Side-chain replacements in a minibinder against an actinomycete DUF115 domain-containing protein

The site on this DUF115 domain-containing protein from Actinomycetes sets a largely nonpolar helical surface beside charged lysines and polar tyrosine hydroxyls. A binder has to cover the nonpolar part without stranding polar groups away from water. The starting design is a 93-residue minibinder that approaches mainly through helices 3 and 4. All structures and outcomes here come from computation, not measurement.

Target sequence: MEVNDFYWYSRQITDQLAPKISPKYRPIVLASGGAGAWDLAIPILVGALSKEDVVITTAEKDALRELMEFRREPLTYLEQIRTSD

Starting design: DDEEDLSEEEQAILELFRKLVEAKNSGDGDDSTVKKIIKESKKNPKLAFIADILEDLLEFGFSVKDIIIALKELVKSKGLDRLKKVIDKEEEN

Backbone model:
Amino acid sequence: MEVNDFYWYSRQITDQLAPKISPKYRPIVLASGGAGAWDLAIPILVGALSKEDVVITTAEKDALRELMEFRREPLTYLEQIRTSD
Amino acid sequence: DDEEDLSEEEQAILELFRKLVEAKNSGDGDDSTVKKIIKESKKNPKLAFIADILEDLLEFGFSVKDIIIALKELVKSKGLDRLKKVIDKEEEN
């Protein structure tokens, strides 16, 4: 994954999943992404999905894993996210 | 001065920002120092919502540098434009 791919996929997955998290986290995720700070937005999104017990698809979880691994972020909260499929 | 025009809430947020920056700059930006700053901020009703989010970010593994960036994004998301201008001006120095 190249840096430009990271930005593009981060935006795509954030637009798709941000509606599923609460007003506690959604504004900071969207503000961070809007500022181009995807290295902040993605880990917050992952933490929020885990903390709020939001169910996502395996494809969505795999997309998030690839982004977190590109950033060398811990996968602790990501692995806790449950999938619907 | 622009700082004198800030509300009590905005002044409280600015003080929190300054404490976090001082912790980062002094090399005391370890988790225990930042946790103490955030836990004290939770006791202030004007900061409780923000501090609760920052505490979660610490749990998620964010550094003090990332916590400071997150605080600035929270200020932006709350529409606190005057405070944001004060913070931006302070960082230019």

Each round makes one replacement in the working design, the best binder so far, and is compared with it.

Round 1. The D56A variant is predicted to bind much more weakly than the working design. Binder D56, in helix 3, forms salt bridges with target K24 and K51 and both hydrogen-bonds to and rests against target Y25. Alanine keeps none of this. The pose shifts, binder D52 and I53 lose target K24, and binder E73 comes near the like-charged target D39. The aspartate appears to anchor the wider interface.

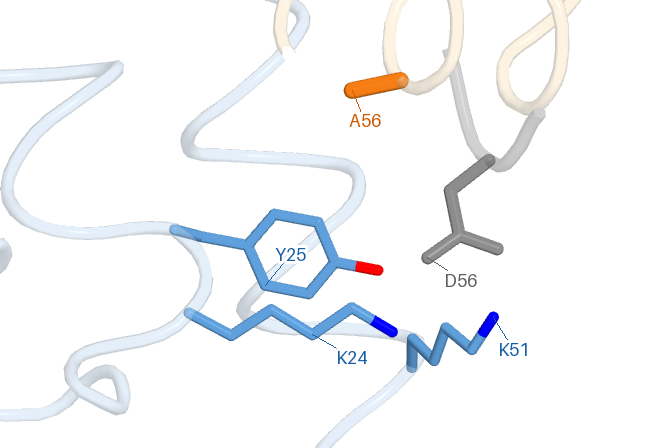
D56A beside target K24, Y25 and K51, with the old side chain gray, the new one orange and target residues blue. These views use one predicted model apiece and draw its polar contacts as dashes; the text counts only contacts that most of the models share.

Round 2. The predicted binding call for L57F is a loss. In helix 3, the leucine lies against target I44, and phenylalanine adds target Y25 and I28. The extra contacts do not explain the result, though the rigid ring may fit this space less comfortably.

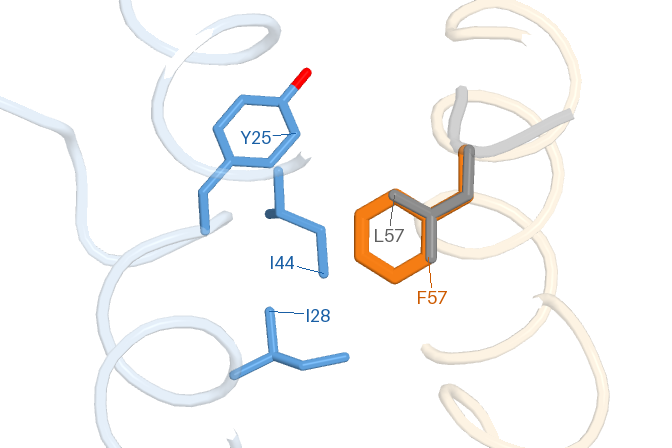
L57F with target Y25, I28 and I44.

Round 3. The short version for D56N: likely much worse binding. The model cannot place this variant reliably, so its contacts are unknown. Asparagine has nearly the shape of aspartate but no charge, which suggests that the salt bridges to target K24 and K51 are central.

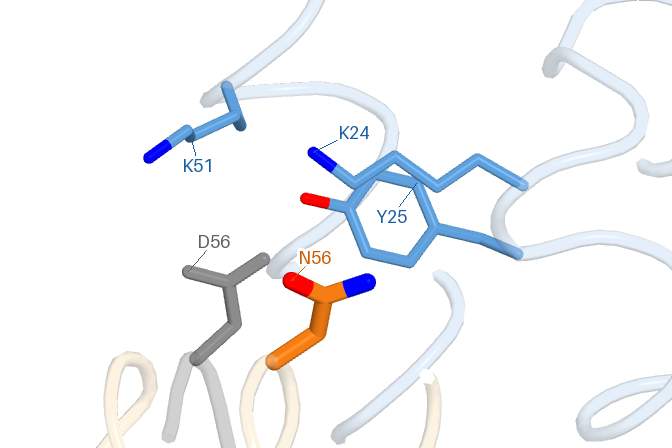
D56N with target K24, Y25 and K51.

Round 4. The A70V variant is expected to bind about as well as the working design. The alanine, in helix 4, only grazes target I28 and L40, whereas valine settles against I28. Binder D66 and I69 gain contact with target L40, while binder E73 loses target A31. The changes may offset one another, and alanine stays.

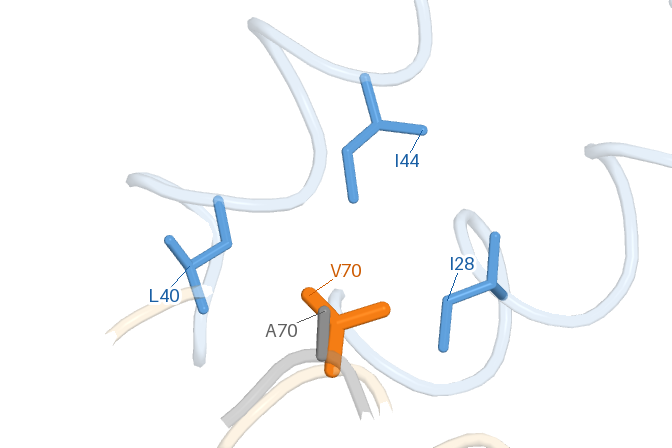
A70V with target I28, L40 and I44.

Round 5. The computed call for E59W is a loss. The glutamate, in helix 3, forms a salt bridge with target K51 and hydrogen-bonds to target Y77. Tryptophan keeps a backbone hydrogen bond to Y77 and leans against it, but gives up the salt bridge and the other hydrogen bond. Ring contact seems a poor trade for those polar interactions.

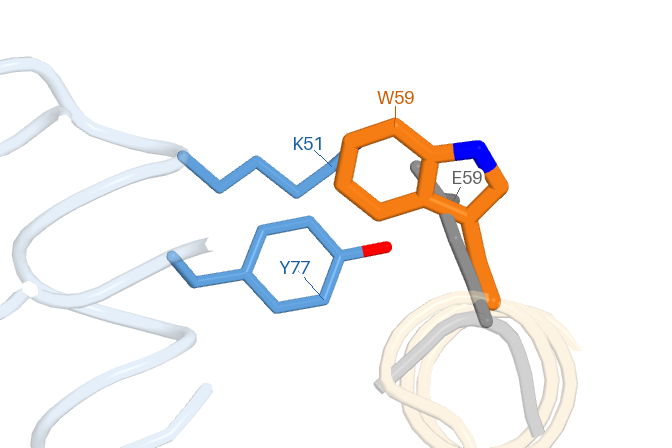
E59W with target K51 and Y77.

Round 6. For A70K, the prediction is much worse binding. No dependable bound arrangement emerges. Since alanine and valine are both accommodated beside target I28, a long, charged side chain probably suits this nonpolar spot badly.

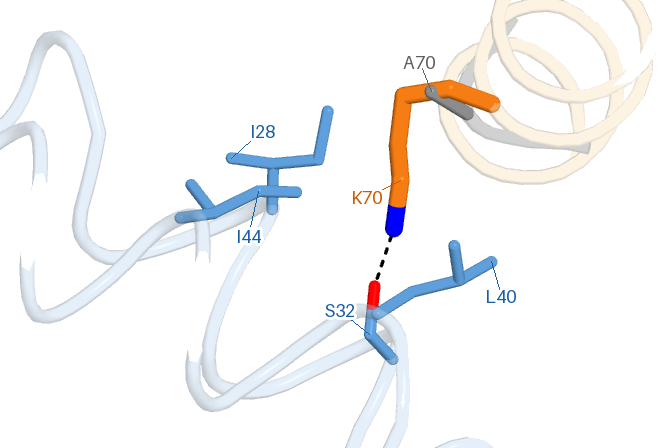
A70K with target I28, S32, L40 and I44.

Round 7. The D56Y variant is predicted to be a far weaker binder. Its position on the target is uncertain. Like alanine and asparagine, tyrosine lacks the charge that pairs with target K24 and K51, and its bulk may add to the difficulty.

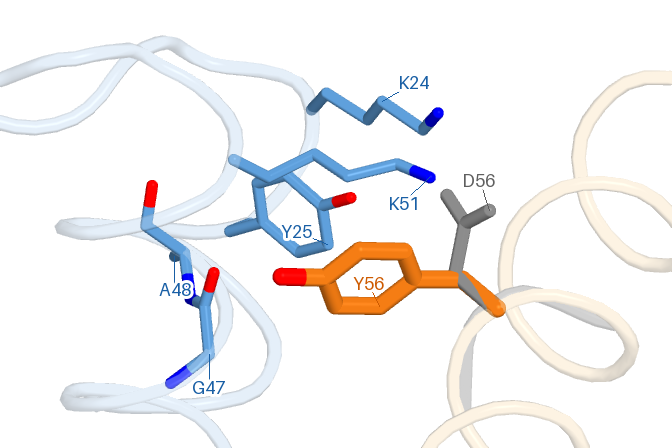
D56Y laid onto the earlier design's pose, with target K24, Y25, G47, A48 and K51.

Round 8. The predicted call for F60W is a large gain. The phenylalanine, in helix 3, contacts target Y25, G47 and Y77. Tryptophan retains these and reaches target I44, A48 and K51. The small glycine and alanine plausibly leave a hollow that the broader indole ring fills better. Binder E59 loses its salt bridge to target K51, evidently an affordable cost here. F60W enters the working design.

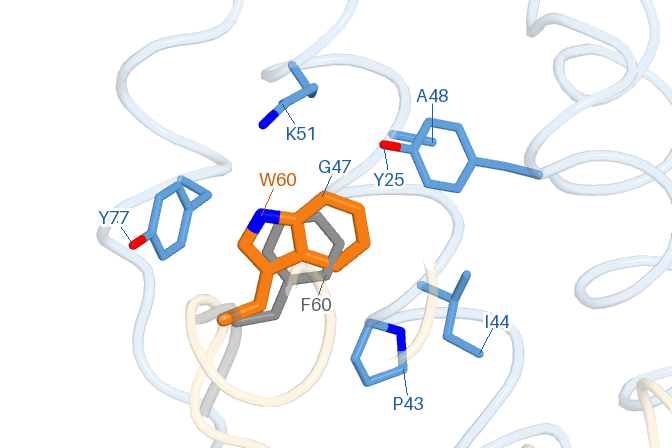
F60W with target Y25, P43, I44, G47, A48, K51 and Y77.

Round 9. In short, F62Y likely binds much worse. The phenylalanine, in the loop between helices 3 and 4, covers target L40, P43 and I44. Tyrosine keeps those contacts and adds hydrogen bonds to the backbone of L40 and I44, while binder W60 loses target A48 and binder D56 gains close contact with target K51. The new bonds may not repay the cost of burying a hydroxyl and disturbing the tryptophan.

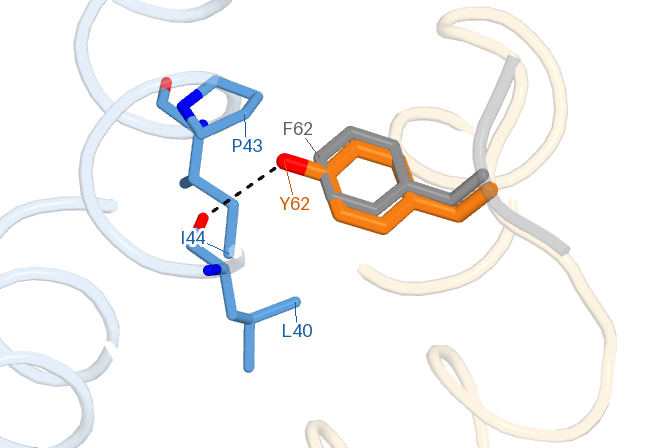
F62Y with target L40, P43 and I44.

Round 10. The E73M variant is predicted to bind more strongly than the working design. Binder E73, in helix 4, lies against target A31 and S32 without a salt bridge. Methionine keeps both contacts and extends to target A35. A flexible nonpolar chain probably suits these small, uncharged residues better than a carboxylate does. E73M is carried forward alongside F60W.

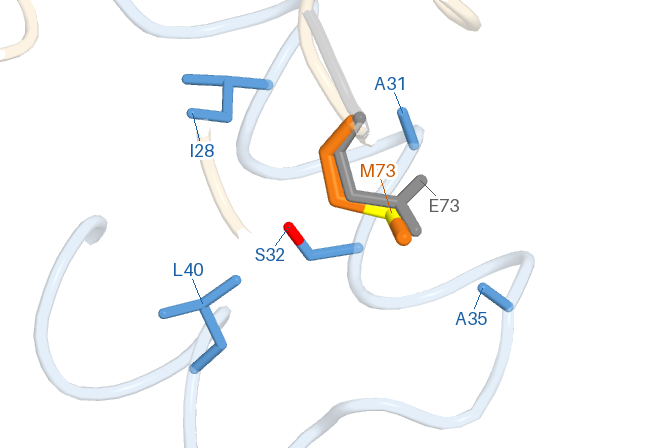
E73M with target I28, A31, S32, A35 and L40.

Round 11. The computed call for A48E is essentially no change. Neither side chain at this binder position in helix 3 makes lasting contact with the target, so the added charge presumably has no partner there. Alanine is retained.

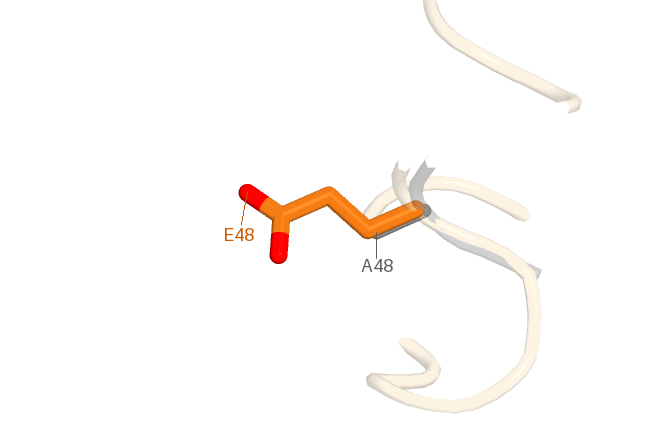
A48E, with no target residue near enough to draw.

Round 12. The short version for K46N: likely no change in binding. Both lysine and asparagine in this binder loop stay clear of the target, consistent with the charge being dispensable. The replacement is not adopted.

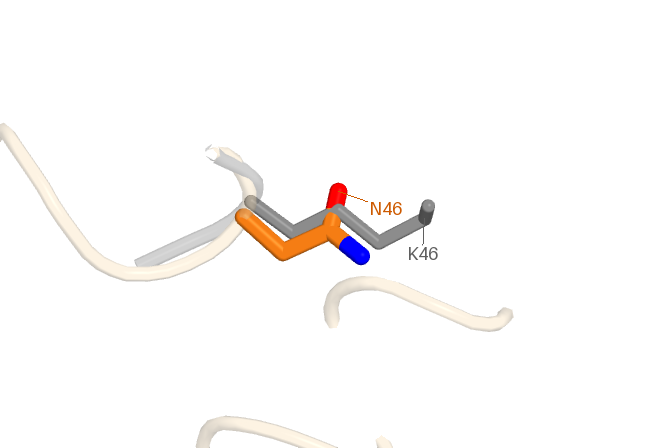
K46N, with no target residue within drawing range.

Round 13. The D66R variant is expected to bind much like the working design. The aspartate, in helix 4, only brushes target L40. Arginine hydrogen-bonds to the backbone of target D39 and forms a salt bridge with the target's own E73, while binder W60 loses target K51. That loss, or competition from water, may cancel the new bonds. Aspartate stays.

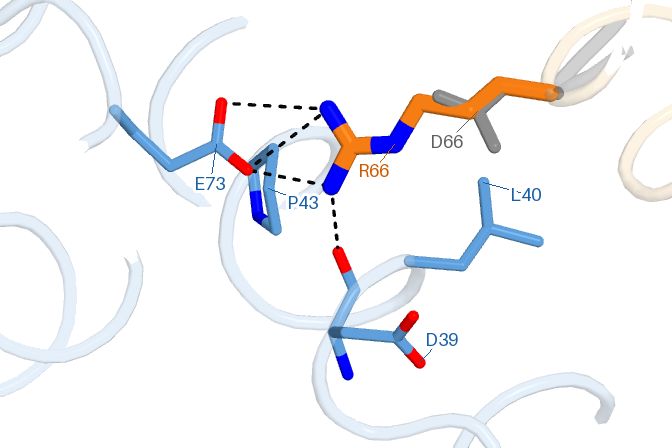
D66R with target D39, L40, P43 and E73.

Round 14. The predicted call for I69L is little or no change. Isoleucine and leucine in helix 4 both rest against target L40, which seems indifferent to where the side chain branches. Isoleucine is kept.

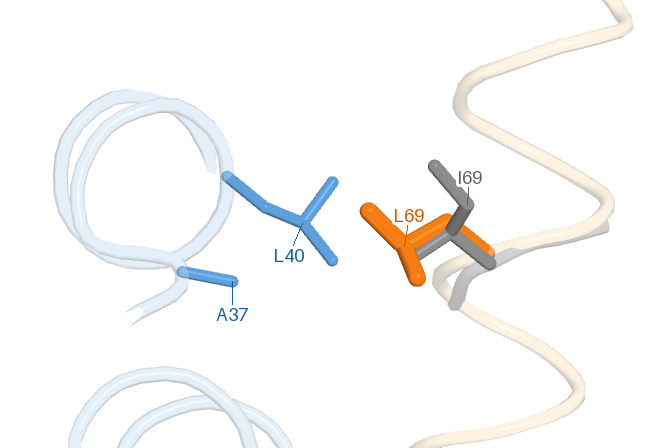
I69L with target A37 and L40.

Round 15. D56Y, now in the design carrying W60 and M73, likely binds much worse. The model again finds no trustworthy placement. The improved nonpolar contacts apparently cannot make up for losing the aspartate's bonds to target K24, Y25 and K51.

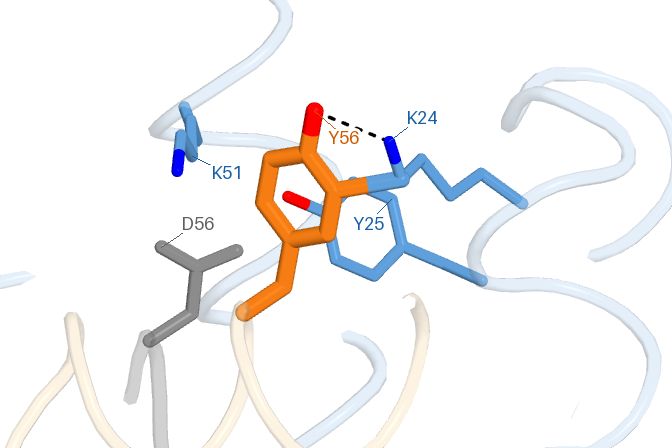
D56Y with target K24, Y25 and K51.

Round 16. The E22A variant is predicted to bind about the same as the working design. This position in binder helix 1 does not engage the target with either side chain, which fits the outcome. Glutamate remains.

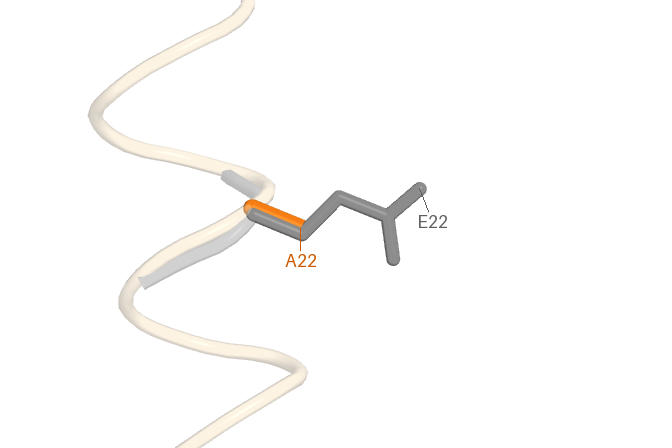
E22A, with no target residue close enough to show.

Round 17. The computed call for W60A is a large loss. Alanine keeps contact with target Y77 but gives up Y25, I44, G47, A48 and K51. The predicted order of tryptophan, then phenylalanine, with alanine also far below tryptophan only where tested, supports the idea that this hollow rewards a broad ring.

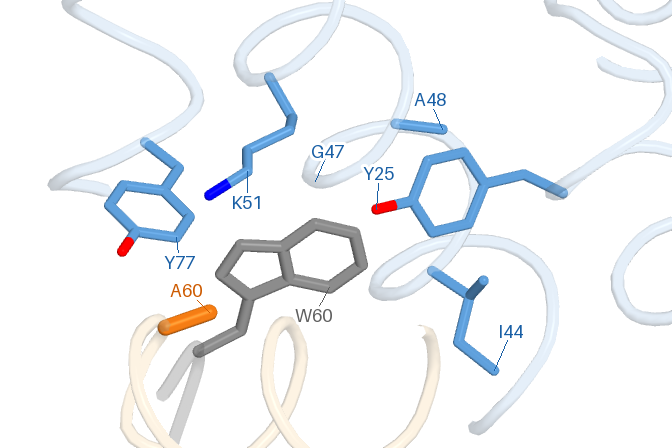
W60A with target Y25, I44, G47, A48, K51 and Y77.

Round 18. For L57Q, the prediction is worse binding. Glutamine still meets target I44, and binder D56 and A70 gain close contact with target K51 and L40, respectively. The likely cost is a polar amide against a nonpolar surface. Together with L57F, this suggests that the position needs both the shape and the hydrophobicity of leucine.

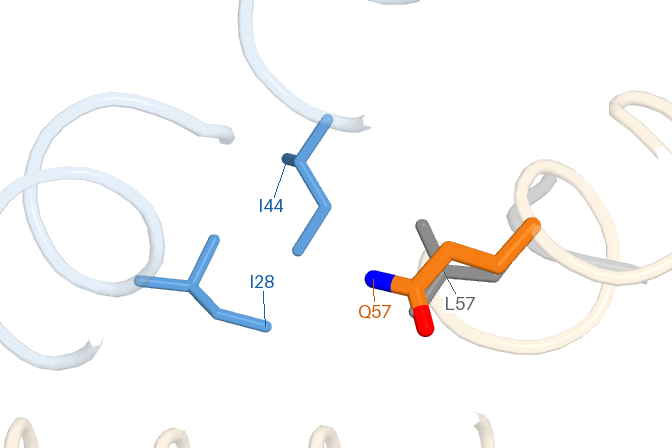
L57Q with target I28 and I44.

The best design overall carries F60W and E73M. It is predicted to bind far better than the start, and its interface is modelled with confidence.

Final design: DDEEDLSEEEQAILELFRKLVEAKNSGDGDDSTVKKIIKESKKNPKLAFIADILEDLLEWGFSVKDIIIALKMLVKSKGLDRLKKVIDKEEEN

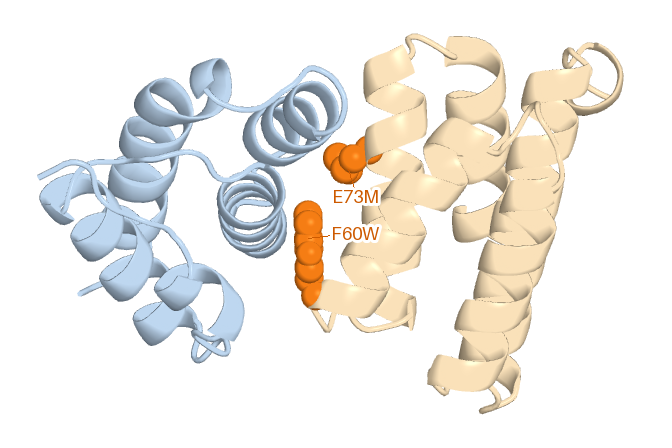
The final complex, with the target pale blue, the binder pale orange and the side chains that differ from the start as orange spheres.

Against this target, the predictions favor a charged anchor beside well-fitted nonpolar side chains. Binder position 56 wants aspartate, pairing with target K24 and K51 and hydrogen-bonding to Y25. Position 60 wants tryptophan, spread over target G47 and A48 and their neighbors. Leucine at 57 and phenylalanine at 62 suit the patch around target I44, and methionine at 73 suits target A31, S32 and A35. Glutamate is preferred to tryptophan at 59, beside target Y77, while position 70 accepts a small nonpolar residue and 69 takes isoleucine or leucine.

The predictions argue against removing the charge at 56, cutting back the ring at 60, putting a ring or amide at 57, and introducing a hydroxyl at 62 or lysine at 70. Replacements away from the interface offer no predicted benefit, and added contacts appear to help only when the side chain matches the shape and polarity of the surface it covers.